Q: The target is phosphoenolpyruvate--glycerone phosphotransferase from Bacillota, possibly just one domain of it: MSKPFGVLLASHVEELAFGVYKLLKESATNTPLTYAGGTDEGNIGSSFDKIMQAVEENEADHIYAFYDLGSAKMTLEMVSEMCDKSIEIVDCAFIEGAFTASVLINGGNEKEAIDKQLTPLKIK

The starting binder is: GDEEEKELRKYGIEQAKKRAKEYGVSEEEAVEIANRMFDVGLGRALLAAIEHIDNMDDKLTEEQKEERKKILVKSLFEYVKEEAKFAKKLNN

Backbone model:
């Protein structure tokens, strides 16, 4: 049975994405959480293929996607157009927004409750 | 650990002050932004990232590990700059 909600972390650096992933996973052990960071070569930037794979590996029906820089947002938009999964790109503070969503999803909250808590963090 | 997080925060605040004009904020505002980012977990995320790099003995040389750490540090300045834009919106 698929899970209704999950989180995707898109960062301009692979290791930063991993670090945030580890931080969130400790507090939200049951939340479908995947990440992508950096270019295919490991440089600063983003990769369509890495983000697409992170979307495909996420077990959730609906993915809240968080990003740290505008280039990652543009890549997320491209992936969202090419993928059949439901992806909601959230213009929140990266770590704070991703943490809030992850914990609420782990607690089994409905979409309305999650969205309500994300609204004051949408400051991008 | 706790000592490493304190040193990362100290470094991050020092760098935020130096870059305040670049970010379009006062030094005091830059410090507030850096502290907020560390309060929500940036320090723990960075330590996990550094540990991840250090654990790649079978994939990275010591020189490559140091290069990855430099890339990580450089990237934080762009992340702080992005967060500063949103702090200005909140104060306006």
């Amino acid at each position: 049975m698929s899970k209704p909600f999950g989180v995707l972390l898109a960062s301009h650096v692979e290791e930063l994405a991993f670090g945030v992933y580890k931080l969130l996973k400790e507090s939200a052990t049951n939340t479908p959480l995947t990440y992508a960071g950096g270019t295919d070569e490991g440089n600063i930037g983003s990769s369509f293929d890495k983000i697409m794979q992170a979307v495909e590996e996420n077990e959730a029906d609906h993915i809240y996607a968080f990003y740290d820089l505008g280039s990652a947002k543009m890549t997320l938009e491209m992936v969202s157009e090419m993928c059949d999964k439901s992806i909601e790109i959230v213009d929140c503070a990266f770590i704070e927004g991703a943490f809030t969503a992850s914990v609420l999803i782990n607690g089994g909250n409905e979409k309305e409750a999650i969205d309500k808590q994300l609204t004051p963090l949408k400051i991008k | 650990g706790d000592e490493e997080e304190k040193e990362l925060r100290k470094y991050g605040i020092e760098q935020a002050k130096k870059r305040a004009k670049e970010y379009g904020v006062s030094e005091e505002e830059a410090v507030e932004i850096a502290n907020r980012m560390f309060d929500v977990g940036l320090g723990r995320a960075l330590l996990a990232a550094i540990e991840h790099i250090d654990n790649m003995d079978d994939k990275l040389t010591e020189e490559q590990k140091e290069e990855r750490k430099k890339i990580l540090v450089k990237s934080l300045f762009e992340y702080v700059k992005e967060e500063a834009k949103f702090a200005k919106k909140l104060n306006n």

A: All structures and outcomes here come from computational prediction, and no binding has been measured.

Q: What do H52Q and F86M do to the binder in round one?

A: Together they are predicted to be very harmful. Q52, in helix 3, still meets the target's F18. M86, in helix 4, keeps target I123 but loses K124, and the binder's S75 loses a backbone hydrogen bond to target H12. Both changes remove a ring, and neither can be blamed alone.

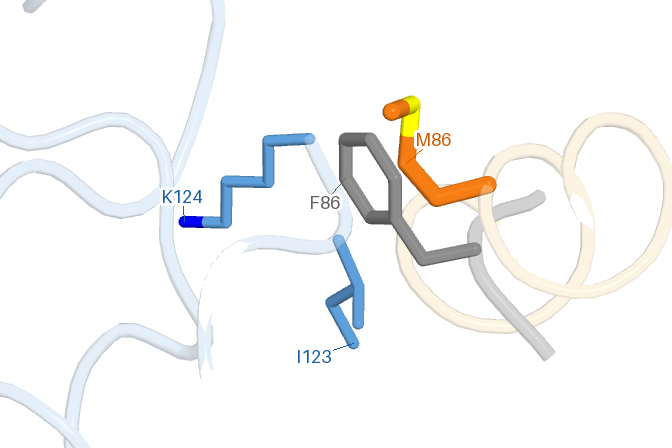
F86M beside target I123 and K124, with the old side chain gray, the new one orange and target residues blue. Each close-up shows one of several predicted models, with close polar atoms joined by dashes; some don't hold up in repeat predictions, and the text doesn't count them.

Q: What about E82R, in helix 4?

A: Expect a much weaker binder. E82 rests against target L69, while the variant has no reliable placement. Reversing the charge near the target's acidic D68 might look attractive, but arginine may be too long here.

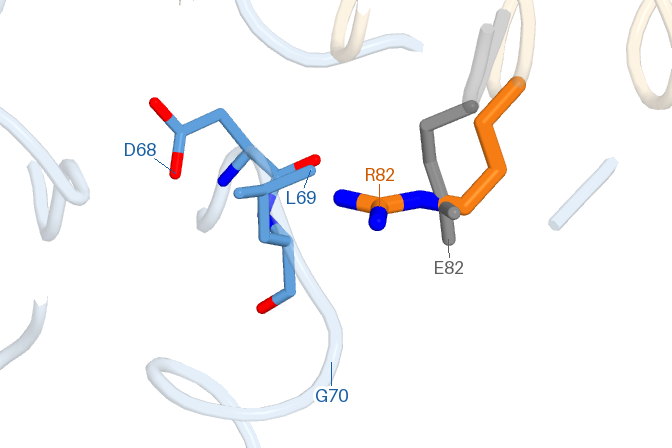
E82R overlaid on the earlier pose, with target D68, L69 and G70.

Q: And M56Q with F86S?

A: This pair is predicted to be helpful, and the variant becomes the incumbent. Loop position 56 has no lasting target contact before or after. S86 keeps target I123 and gives up K124, while the binder's I71 gains target V13. A ring at 86 seems dispensable, though the credit cannot be divided.

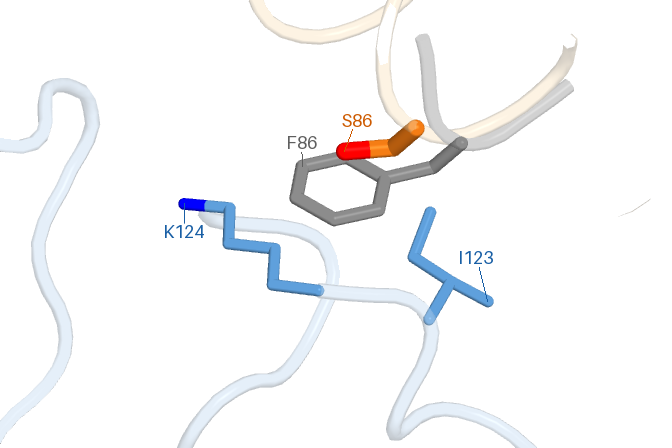
F86S with target I123 and K124.

Q: How does that incumbent take I53N and E78V?

A: The predicted effect is severely harmful. I53, in helix 3, lies against target E15, and E78, in helix 4, grazes target L69. The variant cannot be placed with confidence. Asparagine gives up hydrophobic surface and valine suits helices poorly, so either could contribute.

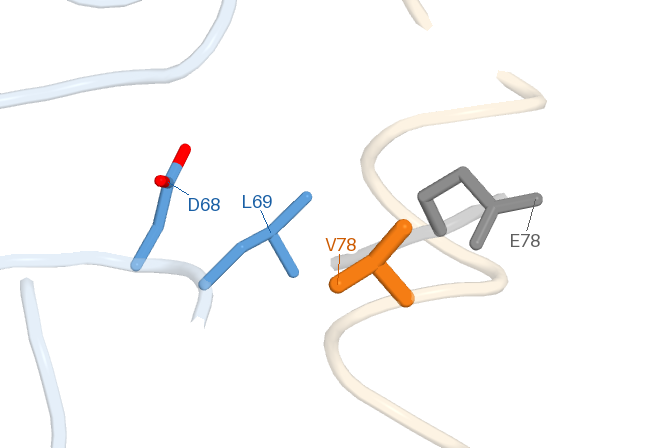
E78V overlaid on the earlier pose, with target D68 and L69.

Q: What happens with E83F, in helix 4?

A: It is expected to be a weaker binder. E83 brushes target A93, F94, I123 and K124. Phenylalanine presses more firmly on A93 and I123, and the binder's R36 adds packing with target E96. However, binder I71 loses target V13 and binder Y79 loses target I95, suggesting that the ring shifts the helix.

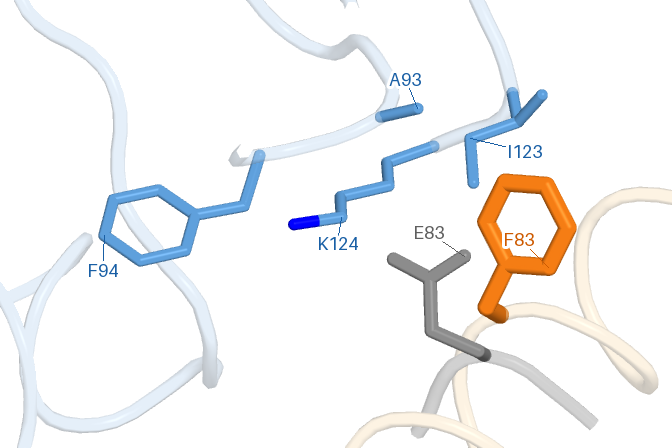
E83F with target A93, F94, I123 and K124.

Q: And I53R?

A: This change is predicted to be very harmful. Arginine could in principle pair with target E15, which isoleucine leans on, but no dependable pose emerges. The site probably prefers a compact hydrophobic side chain.

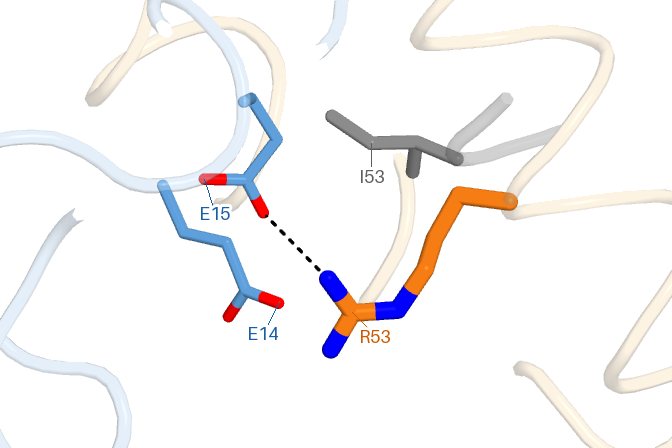
I53R with target E14 and E15.

Q: Does R44H, in helix 3, matter?

A: It is predicted to be harmless, and the incumbent stays. Arginine lies against target L23 and histidine only skims it, so close packing here appears optional.

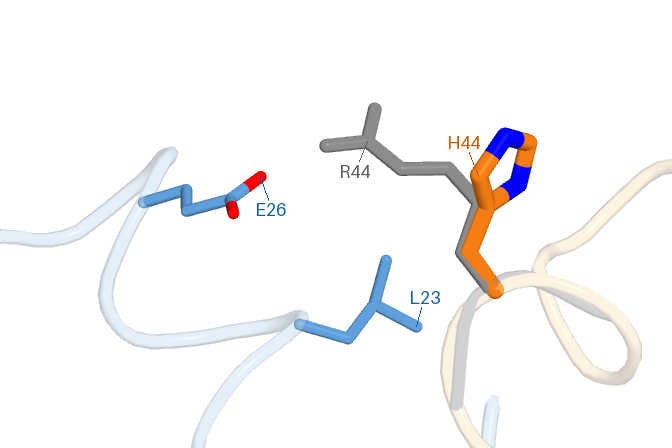
R44H with target L23 and E26.

Q: What does E83K do?

A: A far weaker binder is expected. Of glutamate's light contacts, lysine retains only target I123. Binder V40 loses target I95, binder Y79 loses target F94, and binder A48 trades target K22 for G19. Both replacements at 83 remove a negative charge near target K124, which may explain why both suffer.

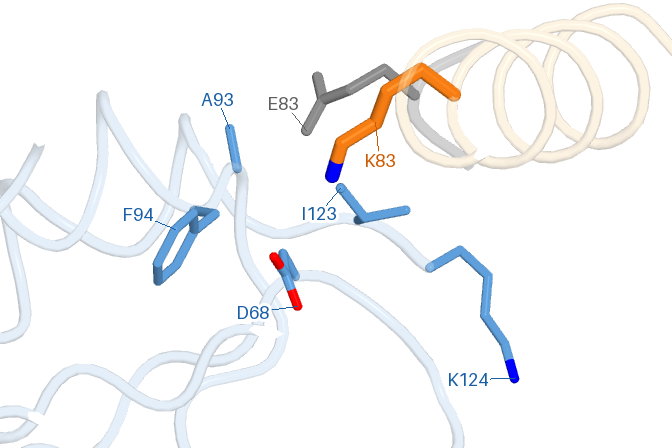
E83K with target D68, A93, F94, I123 and K124.

Q: How about G1S with H52G?

A: The pair is predicted to be strongly harmful, leaving the binding pose uncertain. G1, at the chain's start, has no persistent target contact, whereas H52 sits against target F18. Glycine removes that ring and can loosen a helix, making it the likelier cause, though this round cannot separate them.

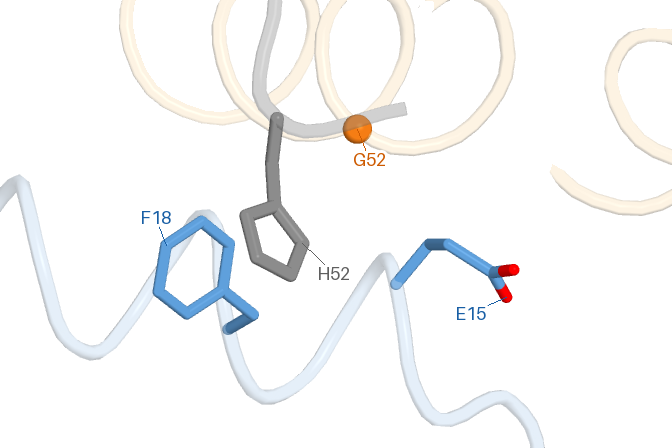
H52G with target E15 and F18.

Q: And V40N with A49I?

A: That should be a much weaker binder, by prediction. V40, in helix 2, covers target I95 and E96, and A49, in helix 3, meets target E15. No convincing complex forms in the model. Asparagine may suit the greasy I95 poorly, and isoleucine may crowd alanine's space.

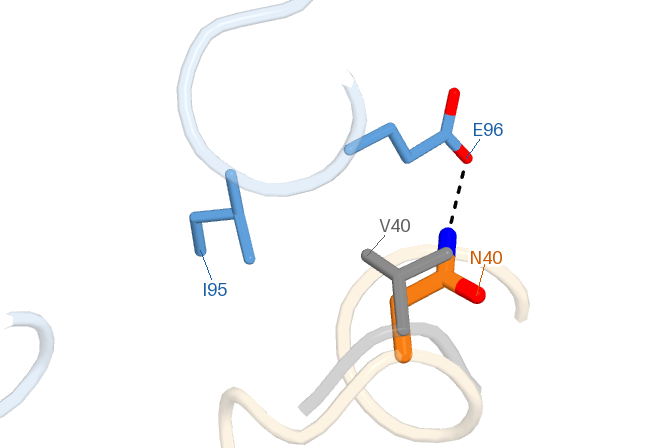
V40N with target I95 and E96.

Q: What comes of E78R?

A: The prediction is that it is harmless, without displacing the incumbent. Glutamate grazes target L69, and arginine lightly reaches H12 and I44 as well. Such loose contacts may be why either charge is tolerated.

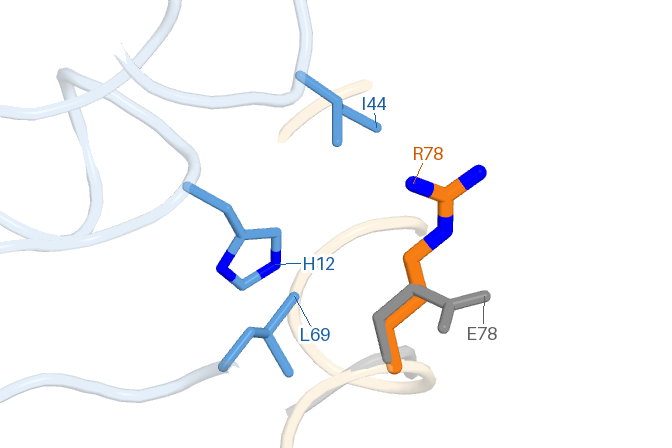
E78R with target H12, I44 and L69.

Q: What if A48E and A49F go in together?

A: They are predicted to be very harmful. These helix 3 alanines face target K22 and E15, respectively, and the variant has no trustworthy pose. Glutamate might pair with K22, but added bulk at either position could hold the helices apart.

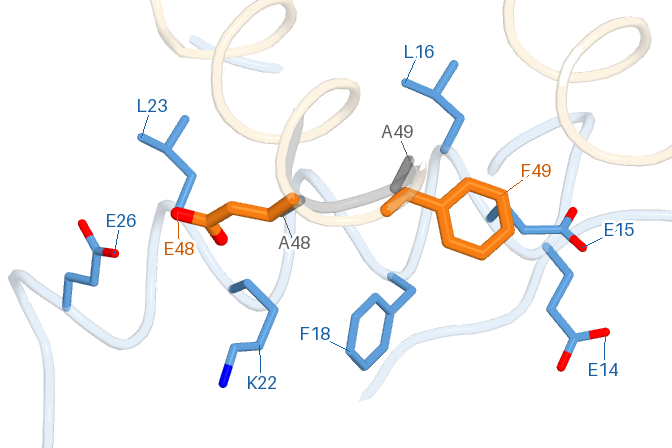
A48E and A49F overlaid on the earlier pose, with target E15, F18, K22 and nearby residues.

Q: And R44K?

A: It is expected to bind about as well as the incumbent, which remains. Lysine preserves both the positive charge and the contact with target L23.

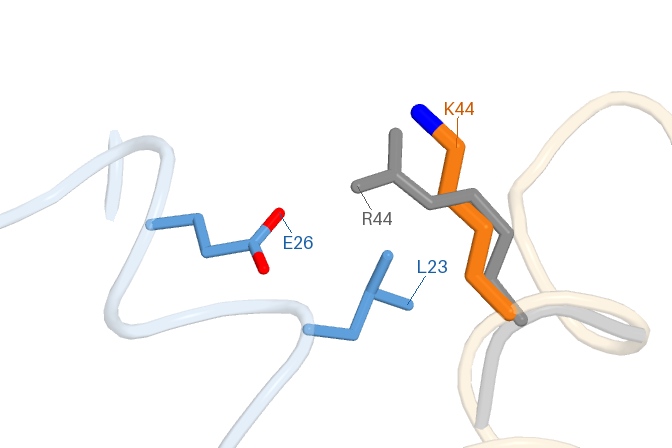
R44K with target L23 and E26.

Q: How do A48K and R68Y fare?

A: The result is expected to be a far weaker binder, with no settled placement. R68, in helix 4, forms a salt bridge with target E15 and a hydrogen bond to the backbone of target G42. Tyrosine cannot supply that charge, and K48 would face the like-charged target K22. Either could be costly.

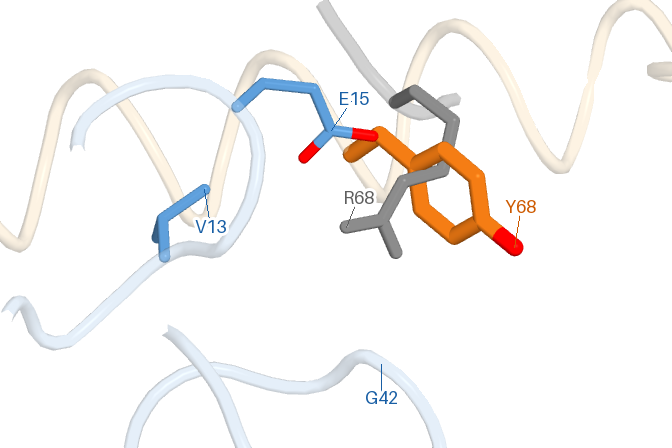
R68Y overlaid on the earlier pose, with target V13, E15 and G42.

Q: What about H52S?

A: This single change is predicted to be highly harmful. Serine still touches target F18, but binder I71, K74 and E82 lose target V13, I44 and L69, respectively. Histidine's ring may help seat the whole binder, which would also fit the rounds containing glutamine and glycine here.

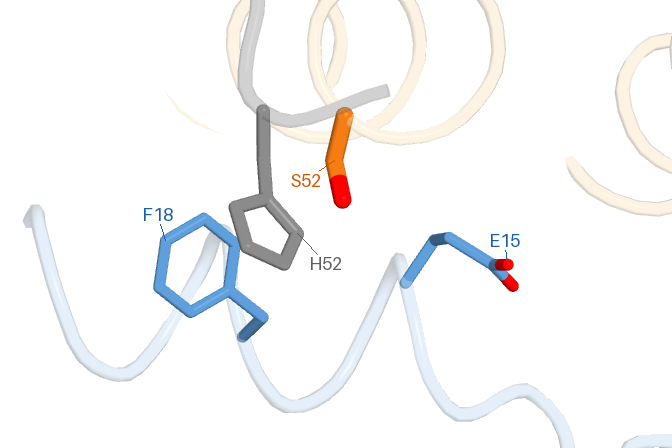
H52S with target E15 and F18.

Q: And K89S, in helix 4?

A: It is predicted to be harmless and is not carried forward. Neither side chain holds a consistent target contact.

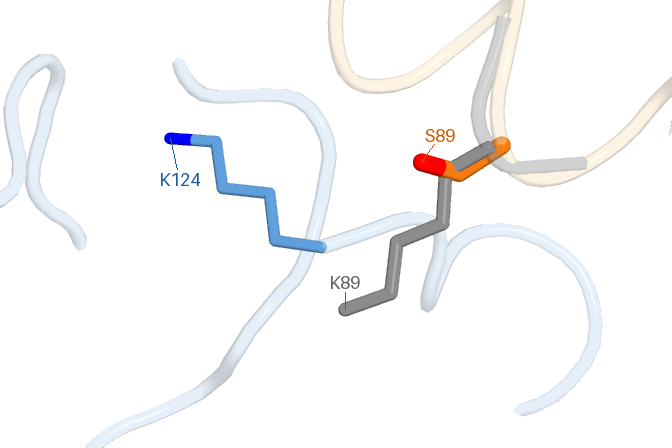
K89S with target K124.

Q: What follows from A45I with S75M?

A: A large harmful effect is predicted, and the pose becomes unreliable. A45, in helix 3, nestles against target G19 and V20, while S75, in helix 4, meets target V13. Both replacements are bulkier, so crowding at either site is plausible.

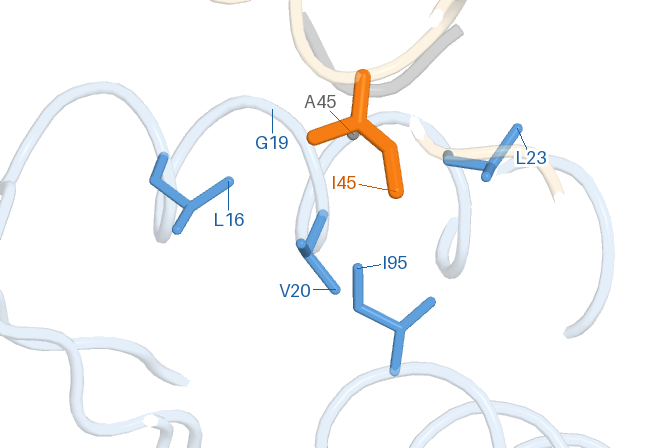
A45I with target L16, G19, V20, L23 and I95.

Q: What does Y79M, in helix 4, do?

A: It is expected to be a much stronger binder and becomes the incumbent. Tyrosine contacts target D68, F94 and I95, and methionine keeps D68 and F94 while exchanging I95 for L16. Binder V40, A45 and E83 gain packing with target F99, L23 and I123, respectively, although binder K74 loses target I44 and binder S86 loses I123. The slimmer, flexible side chain may let the binder settle more snugly into this largely hydrophobic patch.

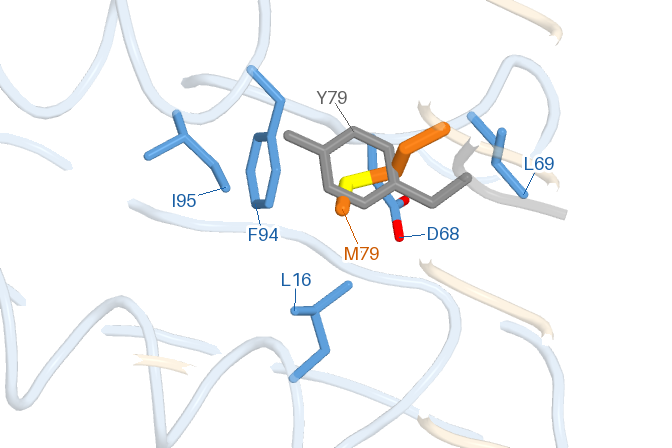
Y79M with target L16, D68, L69, F94 and I95.

Q: And A49T with A87G, on that incumbent?

A: They are predicted to be very harmful, with no credible pose. A49 meets target E15, and A87, in helix 4, meets target I123. Threonine adds a branch, while glycine removes a methyl group and may weaken the helix. Their effects cannot be separated.

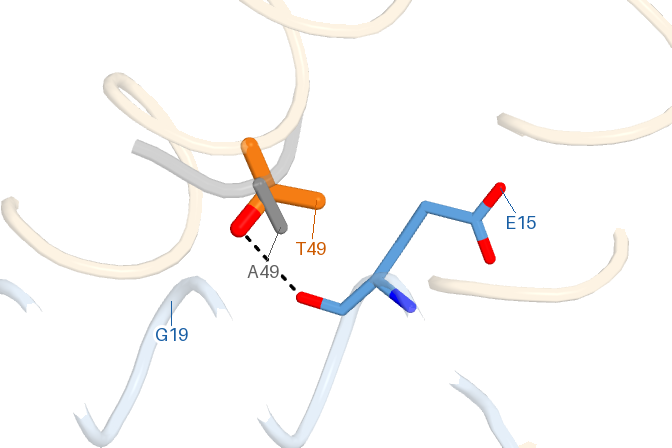
A49T with target E15 and G19.

Q: Which design comes out best overall?

A: The one carrying M56Q, Y79M and F86S, which has a confidently modelled interface and is expected to be a much stronger binder than the start: GDEEEKELRKYGIEQAKKRAKEYGVSEEEAVEIANRMFDVGLGRALLAAIEHIDNQDDKLTEEQKEERKKILVKSLFEMVKEEAKSAKKLNN

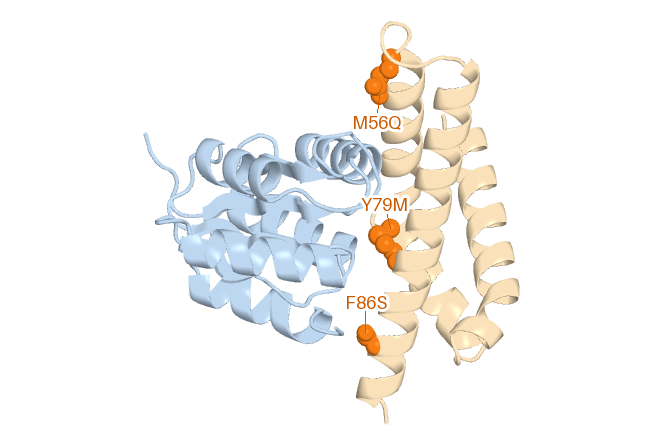
The final complex, with the target pale blue, the binder pale orange and side chains that differ from the start as orange spheres.

Q: What does this target want from a binder?

A: The predictions favor methionine over tyrosine at binder position 79, against target L16, D68 and F94. They favor histidine at 52 against target F18, isoleucine at 53 against target E15, and glutamate at 82 against target L69. Glutamate is also preferred at 83, where in the best design it lies against target A93, I123 and K124 and hydrogen bonds to the F94 backbone.

Evidence from paired changes is less certain, but supports small residues at binder positions 45, 48, 49 and 75, valine at 40, alanine at 87, and arginine at 68 to pair with target E15. Positions 44, 78 and 89 tolerate the replacements tried, and 86 needs no ring. The predictions argue against crowding the small residues, shrinking H52, or putting positive charge at 53, 82 or 83.